The target is a DNA-binding protein.

Target sequence: MSHPVDAAATASGPDKQYAEALAAGQFRIQLCHDCNRHVFYPRNICPHCGGDALTWTAPAGTGTVYSTSVVRRKPEAGGDYNVALIDLDEGVRMMSRVEGIAPKDVRIGMRVRARVAAAKRDAASEAKNQAEDPSEPALVVFDPVEG

Starting nanobody sequence: QVQLVESGGGVVQPGRSLRLSCAASGFLFAYYSFGWYRQAPGKQRELVASIFNIGPAPNYADSVKGRFTISRDNSKNTMYLQMNSLKPEDTAVYYCAKIEYGPEDEYYDYWGQGTQVTVSS

Here is the predicted structure of the unmutated complex.
Amino acid sequence: MSHPVDAAATASGPDKQYAEALAAGQFRIQLCHDCNRHVFYPRNICPHCGGDALTWTAPAGTGTVYSTSVVRRKPEAGGDYNVALIDLDEGVRMMSRVEGIAPKDVRIGMRVRARVAAAKRDAASEAKNQAEDPSEPALVVFDPVEG
Amino acid sequence: QVQLVESGGGVVQPGRSLRLSCAASGFLFAYYSFGWYRQAPGKQRELVASIFNIGPAPNYADSVKGRFTISRDNSKNTMYLQMNSLKPEDTAVYYCAKIEYGPEDEYYDYWGQGTQVTVSS
């Protein structure tokens, strides 16, 4: 009985549903049928209208860079990387990164497309029964839209 | 159900160090960004440091750069703030917060109760 309470064991159902979809390679956001607005971060109650008619939907996945920064790191620590706020066309905003382009070349207003980046585990974990929590969970990242 | 519990505050002399912890439960920790905020008496709550779910390097307020280090341990559902070279102006209640972003609003779902840090000679 000395184990600390696992936050994943007490996480809300919508959080688990989002994470399970990502682990299966699927990016899903919620749609509130009471007000017809999309919802991101996963919830039981719509933050726009207070309704509870939330369902999961696959967004188009396209969006626009709202803000962007380069996080500077020494080359031996892995080098610079991008952090961006992305506005999906459905009207939700999420923190992510734009890949496939130099971090300094990511610009406000740039069009991007979502991609599910798979969870990363060390080689020992992949050779055994799956670990309960991966060291880097599945995430949504973005790539520039090529014209 | 969502809980954020800060600990590690205390009274210390200038130049000393403290380490704050934020234990999280009730949500999937690894999927969220977090921040440490502080509020001094009579002042507005201000962002001190934040750490994203999508990259390793954090952001800091200018007043704490080089002195404070935020980190997260997703396997323990815990965020930390290492505070070195503390100054009297660092005296405040420190709060951890889960960060959510929206197109019209930037706000946080939940705040902890806070932990007091007092730096005095």

Every structure and every effect on binding described here comes from computation, not from an experiment.

## Trial 1

Following L28F + F52H + Y107T, how does the binder compare with the starting design, which is the current lead?

It is predicted to bind worse, so the swaps are dropped. In the lead, Leu28 of CDR1 rests against the target's Ala8, Ala11 and Asp15, while Phe52 of CDR2 covers target Val83 and Met95. Tyr107 of CDR3 has no lasting contact. The variant cannot be placed reliably on the target. A polar histidine may suit the Val83 and Met95 patch less well, but the swaps cannot be judged separately.

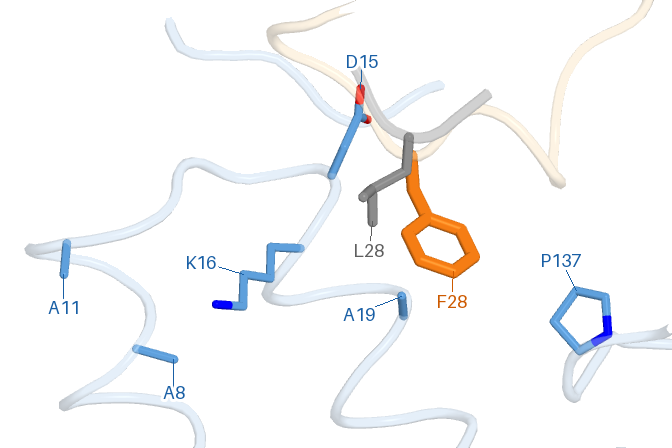
L28F near target Ala8, Ala11 and Asp15, with the old side chain in gray, the new one in orange and the target's residues in blue. Here and below, any dashes link polar atoms that lie close in one sampled model; the discussion ignores those that don't recur across predictions.

## Trial 2

Is P56V + I99M likely to strengthen binding?

No, it is predicted to weaken it, and the starting design stays. Pro56 in CDR2 lies against target Arg73 and Tyr81, while Ile99 in CDR3 only grazes target Tyr41. No dependable model of the new complex emerges. Losing proline's rigid ring could loosen CDR2, though there are no new contacts to check this against.

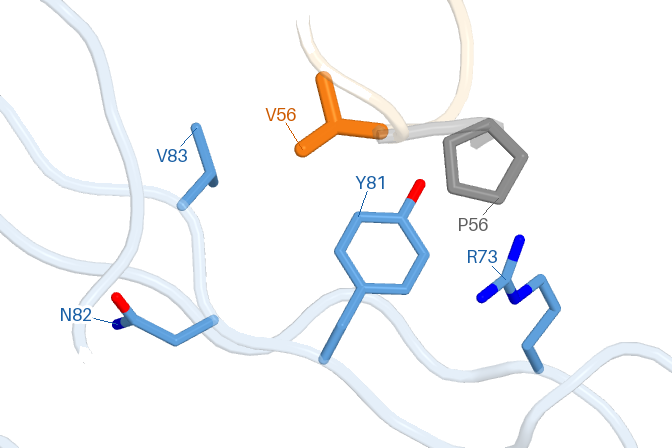
P56V beside target Arg73, Tyr81 and Val83.

## Trial 3

How does Y101F + P103I affect the binder relative to the current lead?

The variant is expected to match the lead, and it is not kept. In CDR3, Phe101 retains the tyrosine's backbone hydrogen bond to target Tyr41 and its packing against Leu85 and Met95, so these contacts seem not to need the hydroxyl. Binder Ile103 touches target Gly91 as well as Val92 and Arg93, but gives up the proline's backbone hydrogen bond to Arg93. Binder Leu28 also leaves target Ala8, and binder Phe52 leaves target Val83. Gains and losses may cancel.

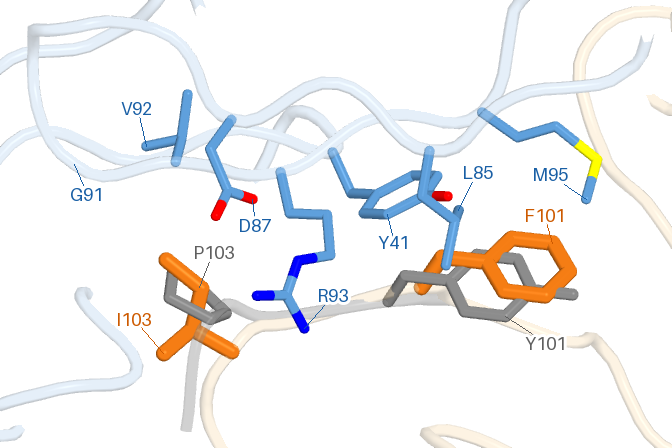
Y101F + P103I among target Tyr41, Leu85, Gly91, Val92, Arg93 and Met95.

## Trial 4

After G26M + F27G, how does binding compare with that of the current lead?

It is computed to be worse, so neither swap stays. In CDR1, Gly26 makes a backbone hydrogen bond to target Thr10, and Phe27 brushes target Ala7, Thr10, Ala11 and Asp15. The variant's position on the target is uncertain. Moving a glycine along the chain and removing an aromatic ring could disturb the loop's shape.

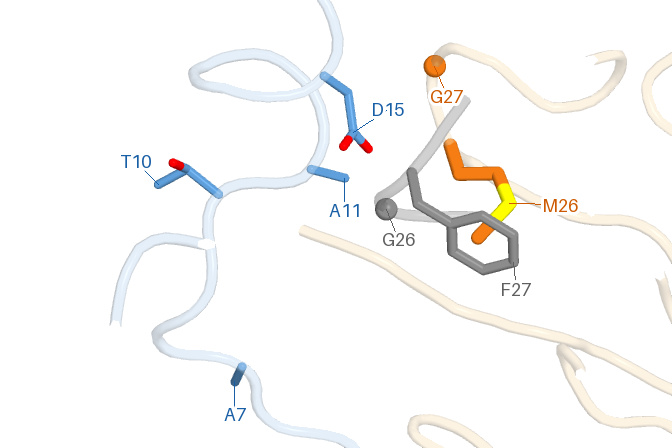
G26M + F27G near target Ala7, Thr10, Ala11 and Asp15.

## Trial 5

Is Y32I + P103Y likely to improve binding?

No, weaker binding is predicted, and the lead is unchanged. Tyr32 of CDR1 hydrogen-bonds to target Asp15 and sits against Asp15 and Tyr41. Binder Pro103 meets target Val92 and Arg93. Isoleucine's side chain cannot form a hydrogen bond, and tyrosine is much bulkier than proline. Either could matter, but the modelled complex is too uncertain to tell.

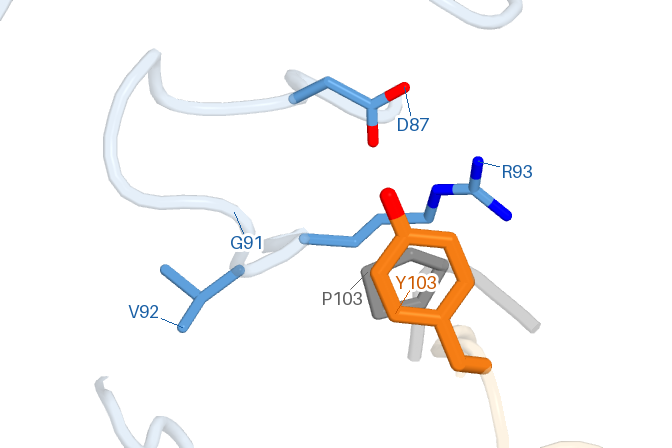
P103Y beside target Asp87, Gly91, Val92 and Arg93.

## Trial 6

How does the binder fare with G102D + E106D + D109L?

It is predicted to outperform the current lead by a wide margin, and takes its place. All three swaps lie in CDR3. Binder Glu106 has no stable partner, whereas the shorter Asp106 forms a salt bridge with target Arg93. Binder Asp102 keeps the glycine's backbone hydrogen bond to that arginine, and binder Tyr101 gains packing against target Tyr41.

There are losses too. Binder Leu109 gives up the aspartate's salt bridge to target Arg43 and finds no replacement. Binder Pro103 loses its backbone hydrogen bond to target Arg93, and binder Leu28 leaves target Ala8. Better-placed negative charge around Arg93 is a plausible source of the gain, although no single swap can be credited.

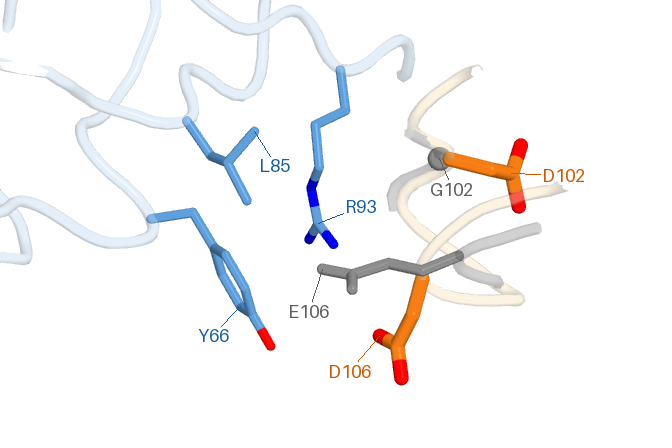
G102D + E106D with target Tyr66, Leu85 and Arg93.

## Trial 7

Following L28I + Y101F, how does the binder compare with the new lead?

It is modelled as binding worse and is set aside. Binder Ile28 keeps the leucine's packing and backbone hydrogen bond with target Asp15. Binder Phe101 keeps the tyrosine's contacts with target Tyr41, Leu85, Arg93 and Met95. The only loss is elsewhere, between binder Phe52 and target Val83, so contacts at the swapped positions do not explain the decline.

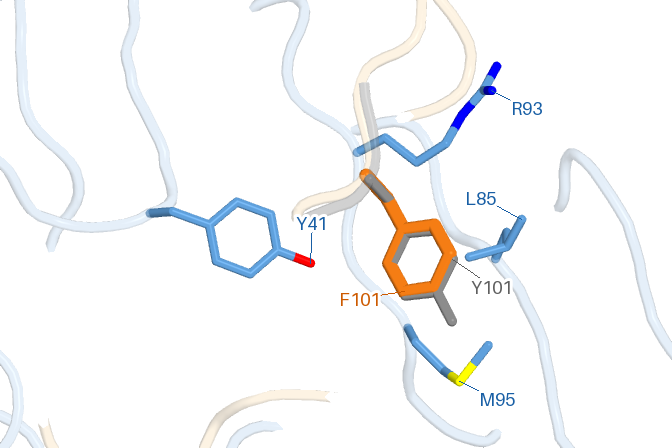
Y101F among target Tyr41, Leu85, Arg93 and Met95.

## Trial 8

Is E100Y + P103I likely to tighten binding?

No, it is expected to weaken it, so the lead stands. Glu100 of CDR3 lies against target Tyr41 and forms a salt bridge with Arg43. Tyrosine touches both but has no charge to offer. Binder Ile103 extends the proline's contacts to target Asp87 and Gly91, and binder Tyr108 gains a hydrogen bond to target Arg43. These additions may be too little to make up for the lost charge pair.

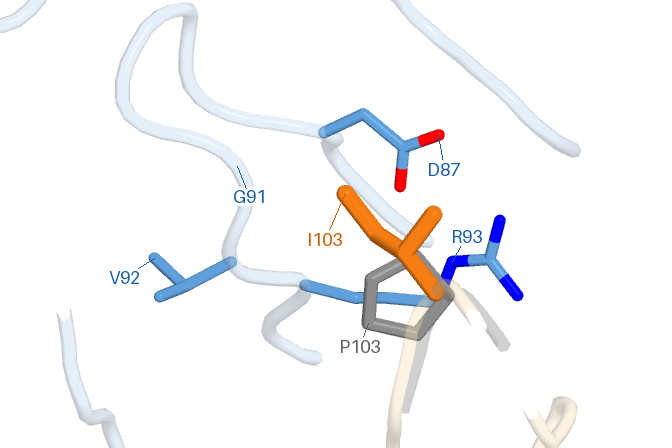
P103I next to target Asp87, Gly91, Val92 and Arg93.

## Trial 9

What does L28P + P56G + Y110F do to the binder?

The variant is predicted to fall far below the current lead and is discarded. Binder Pro28 still touches target Asp15 but loses the backbone hydrogen bond, consistent with proline having no amide hydrogen. Binder Phe110, in CDR3, loses the tyrosine's faint contact with target Arg43. In CDR2, where Pro56 now only skims target Arg73 and Tyr81, the new Gly56 and its neighbour Gly55 gain backbone hydrogen bonds to Tyr81. The lost bond to Asp15 and a floppier CDR2 may outweigh them.

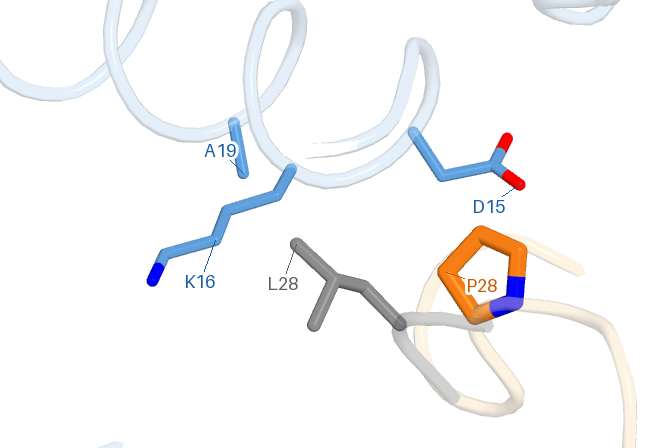
L28P beside target Asp15, Lys16 and Ala19.

## Trial 10

With F52I + E100Q, how does binding compare with that of the current lead?

It is computed to be far worse, and both swaps are dropped. In the lead, binder Phe52 covers target Val83 and Met95, and binder Glu100 pairs with target Arg43. The variant has no trustworthy placement. Isoleucine is hydrophobic but lacks the broad ring, while glutamine keeps glutamate's size without its charge. As in trial 8, removing the acid at position 100 may contribute.

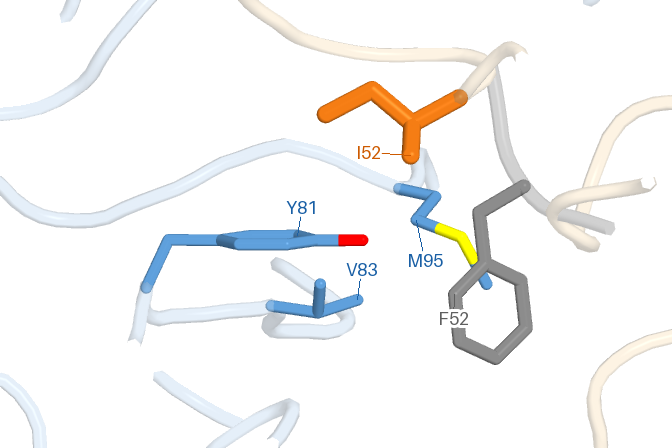
F52I near target Tyr81, Val83 and Met95.

## Trial 11

Is F52H + P103V + E104D likely to strengthen binding?

No, the prediction is weaker binding, and the lead remains. Binder His52 still meets target Val83 and Met95. In CDR3, Val103 adds target Gly91 to the proline's contacts, and Asp104 preserves the glutamate's salt bridge with target Arg37. The contacts alone do not account for the result. One inference, consistent with trials 1 and 10, is that position 52 prefers a large nonpolar ring.

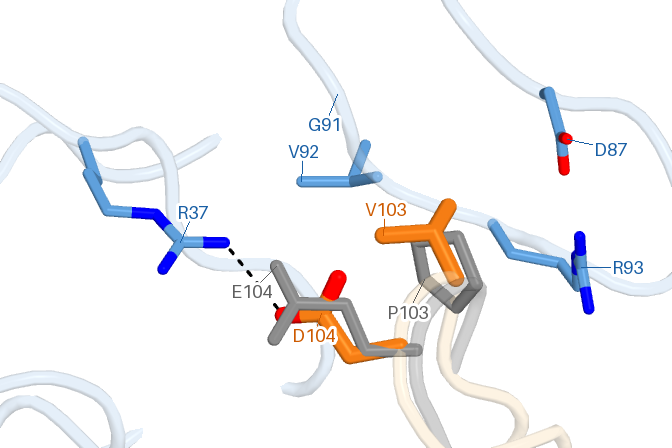
P103V + E104D with target Arg37, Gly91, Val92 and Arg93.

## Trial 12

How does F34W + D102G affect the binder?

The variant is expected to underperform the current lead and is not carried forward. Neither Phe34 nor Trp34 in CDR1 holds a contact with the target, and binder Gly102 keeps the backbone hydrogen bond to target Arg93. Yet the binder shifts. Its Pro103 leaves target Val92 and Arg93, and its Glu104 loses the salt bridge to target Arg37. New hydrogen bonds join the backbone of binder Ile54 to target Arg97, and binder Asp105 to target Tyr66. Either tryptophan's bulk or glycine's flexibility could cause the movement.

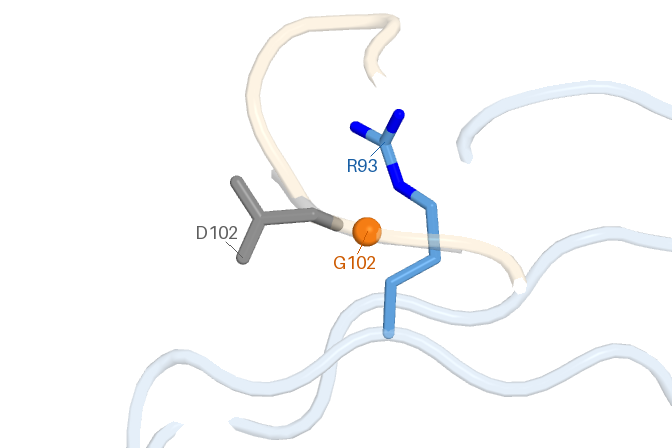
D102G beside target Arg93.

## Trial 13

Following N53F + P103I, how does the binder compare with the current lead?

It is predicted to bind better and becomes the lead. In CDR2, Phe53 rests against target Met95 as the asparagine does, but an aromatic ring may be a better partner for methionine. Binder Ile103 keeps contact with target Arg93 and trades Val92 for Asp87 and Gly91. P103I also appears in trials 3 and 8 without a gain, which hints at a role for Phe53, but the accompanying swaps differ and neither change is isolated.

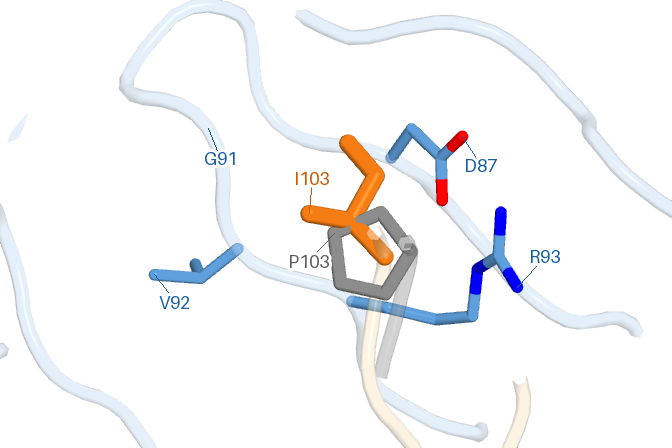
P103I alongside target Asp87, Gly91, Val92 and Arg93.

## Trial 14

Is A30R + P58T likely to improve binding?

Yes, stronger binding is predicted, and both swaps join the lead. Ala30 in CDR1 has no persistent contact, whereas the longer Arg30 reaches target Pro137. This is a packing contact with no salt bridge, so reach may matter more than charge. Position 58 in CDR2 has no steady partner as either proline or threonine, although an indirect effect on the loop remains possible.

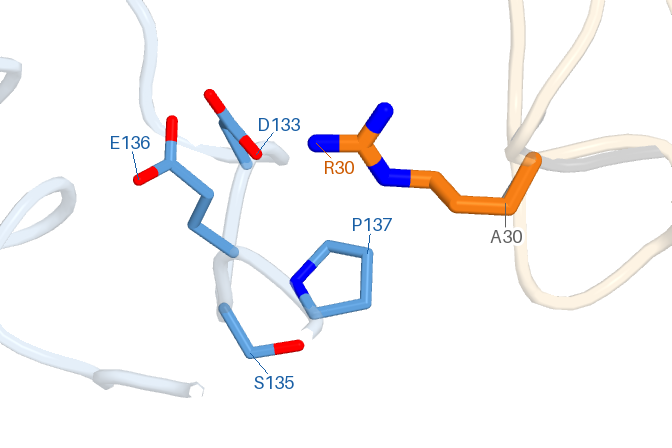
A30R near target Asp133, Ser135, Glu136 and Pro137.

## Trial 15

How does the binder fare with R30L + Y31K + F52N?

It is predicted to do far worse than the current lead, which is retained. In the lead, binder Arg30 touches target Pro137 and binder Phe52 covers target Val83 and Met95. Tyr31 of CDR1 nestles among target Ala19, Leu22, Pro137 and Leu139, with a hydrogen bond to the backbone of Ala138. The variant cannot be positioned with confidence. Putting charged or polar side chains in place of rings at both hydrophobic patches is a plausible cause.

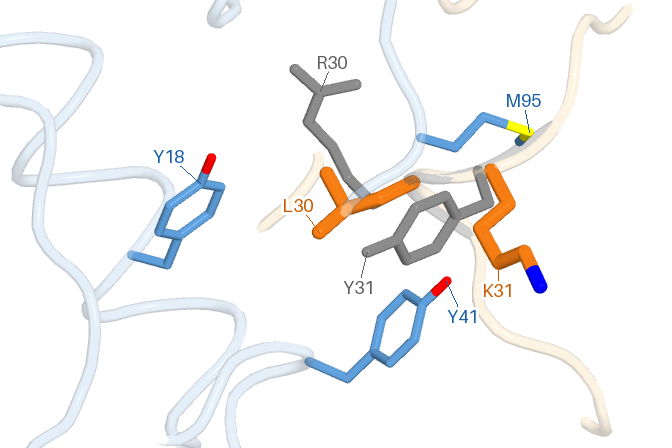
Y31K + R30L, with the old binder laid onto the new pose and target Tyr18, Tyr41 and Met95 drawn.

## The resulting design

The best design overall comes from trial 14 and carries A30R + N53F + P58T + G102D + P103I + E106D + D109L. It is predicted to bind far better than the starting nanobody, and its interface is modelled with confidence.

Final sequence: QVQLVESGGGVVQPGRSLRLSCAASGFLFRYYSFGWYRQAPGKQRELVASIFFIGPATNYADSVKGRFTISRDNSKNTMYLQMNSLKPEDTAVYYCAKIEYDIEDDYYLYWGQGTQVTVSS

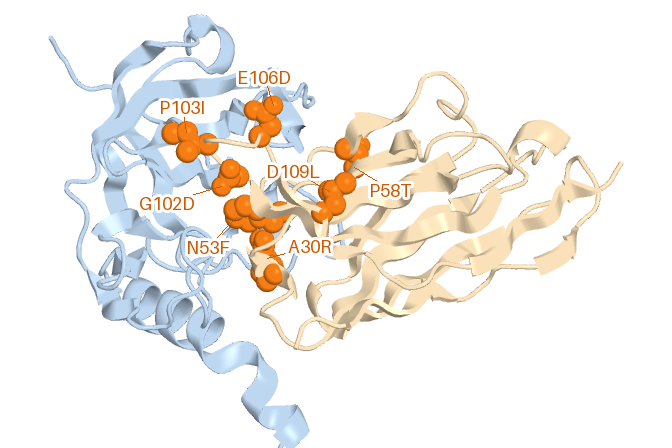
The whole final complex, with the target in pale blue, the binder in pale orange and the side chains that differ from the start as orange spheres.

## What does this target want from a binder?

The predictions favor an acidic CDR3 facing the target's arginines. Binder Glu100 pairs with target Arg43, Glu104 with target Arg37, and Asp106 with target Arg93, while also hydrogen-bonding to target Tyr66. Binder Tyr101 and Asp102 supply backbone hydrogen bonds to target Tyr41 and Arg93 respectively, and the ring of Tyr101 covers target Leu85 and Met95. Isoleucine is accommodated at binder position 103, and the acid at 109 appears dispensable when Asp102 and Asp106 are present.

They also favor aromatic rings on the hydrophobic patches: binder Phe52 and Phe53 around target Met95, supported by binder Ile54, and binder Tyr31 between target Leu22 and Pro137. A long side chain at binder position 30 can reach that proline too. Target Asp15 is held by the binder's Tyr32 and the backbone of its Leu28.

The predictions disfavor designs that neutralize binder Glu100, replace the aromatic residues at 31, 32 or 52, put proline at 28, or introduce glycine into the loops. Because every swap is tested together with others, these preferences are inferences from combinations.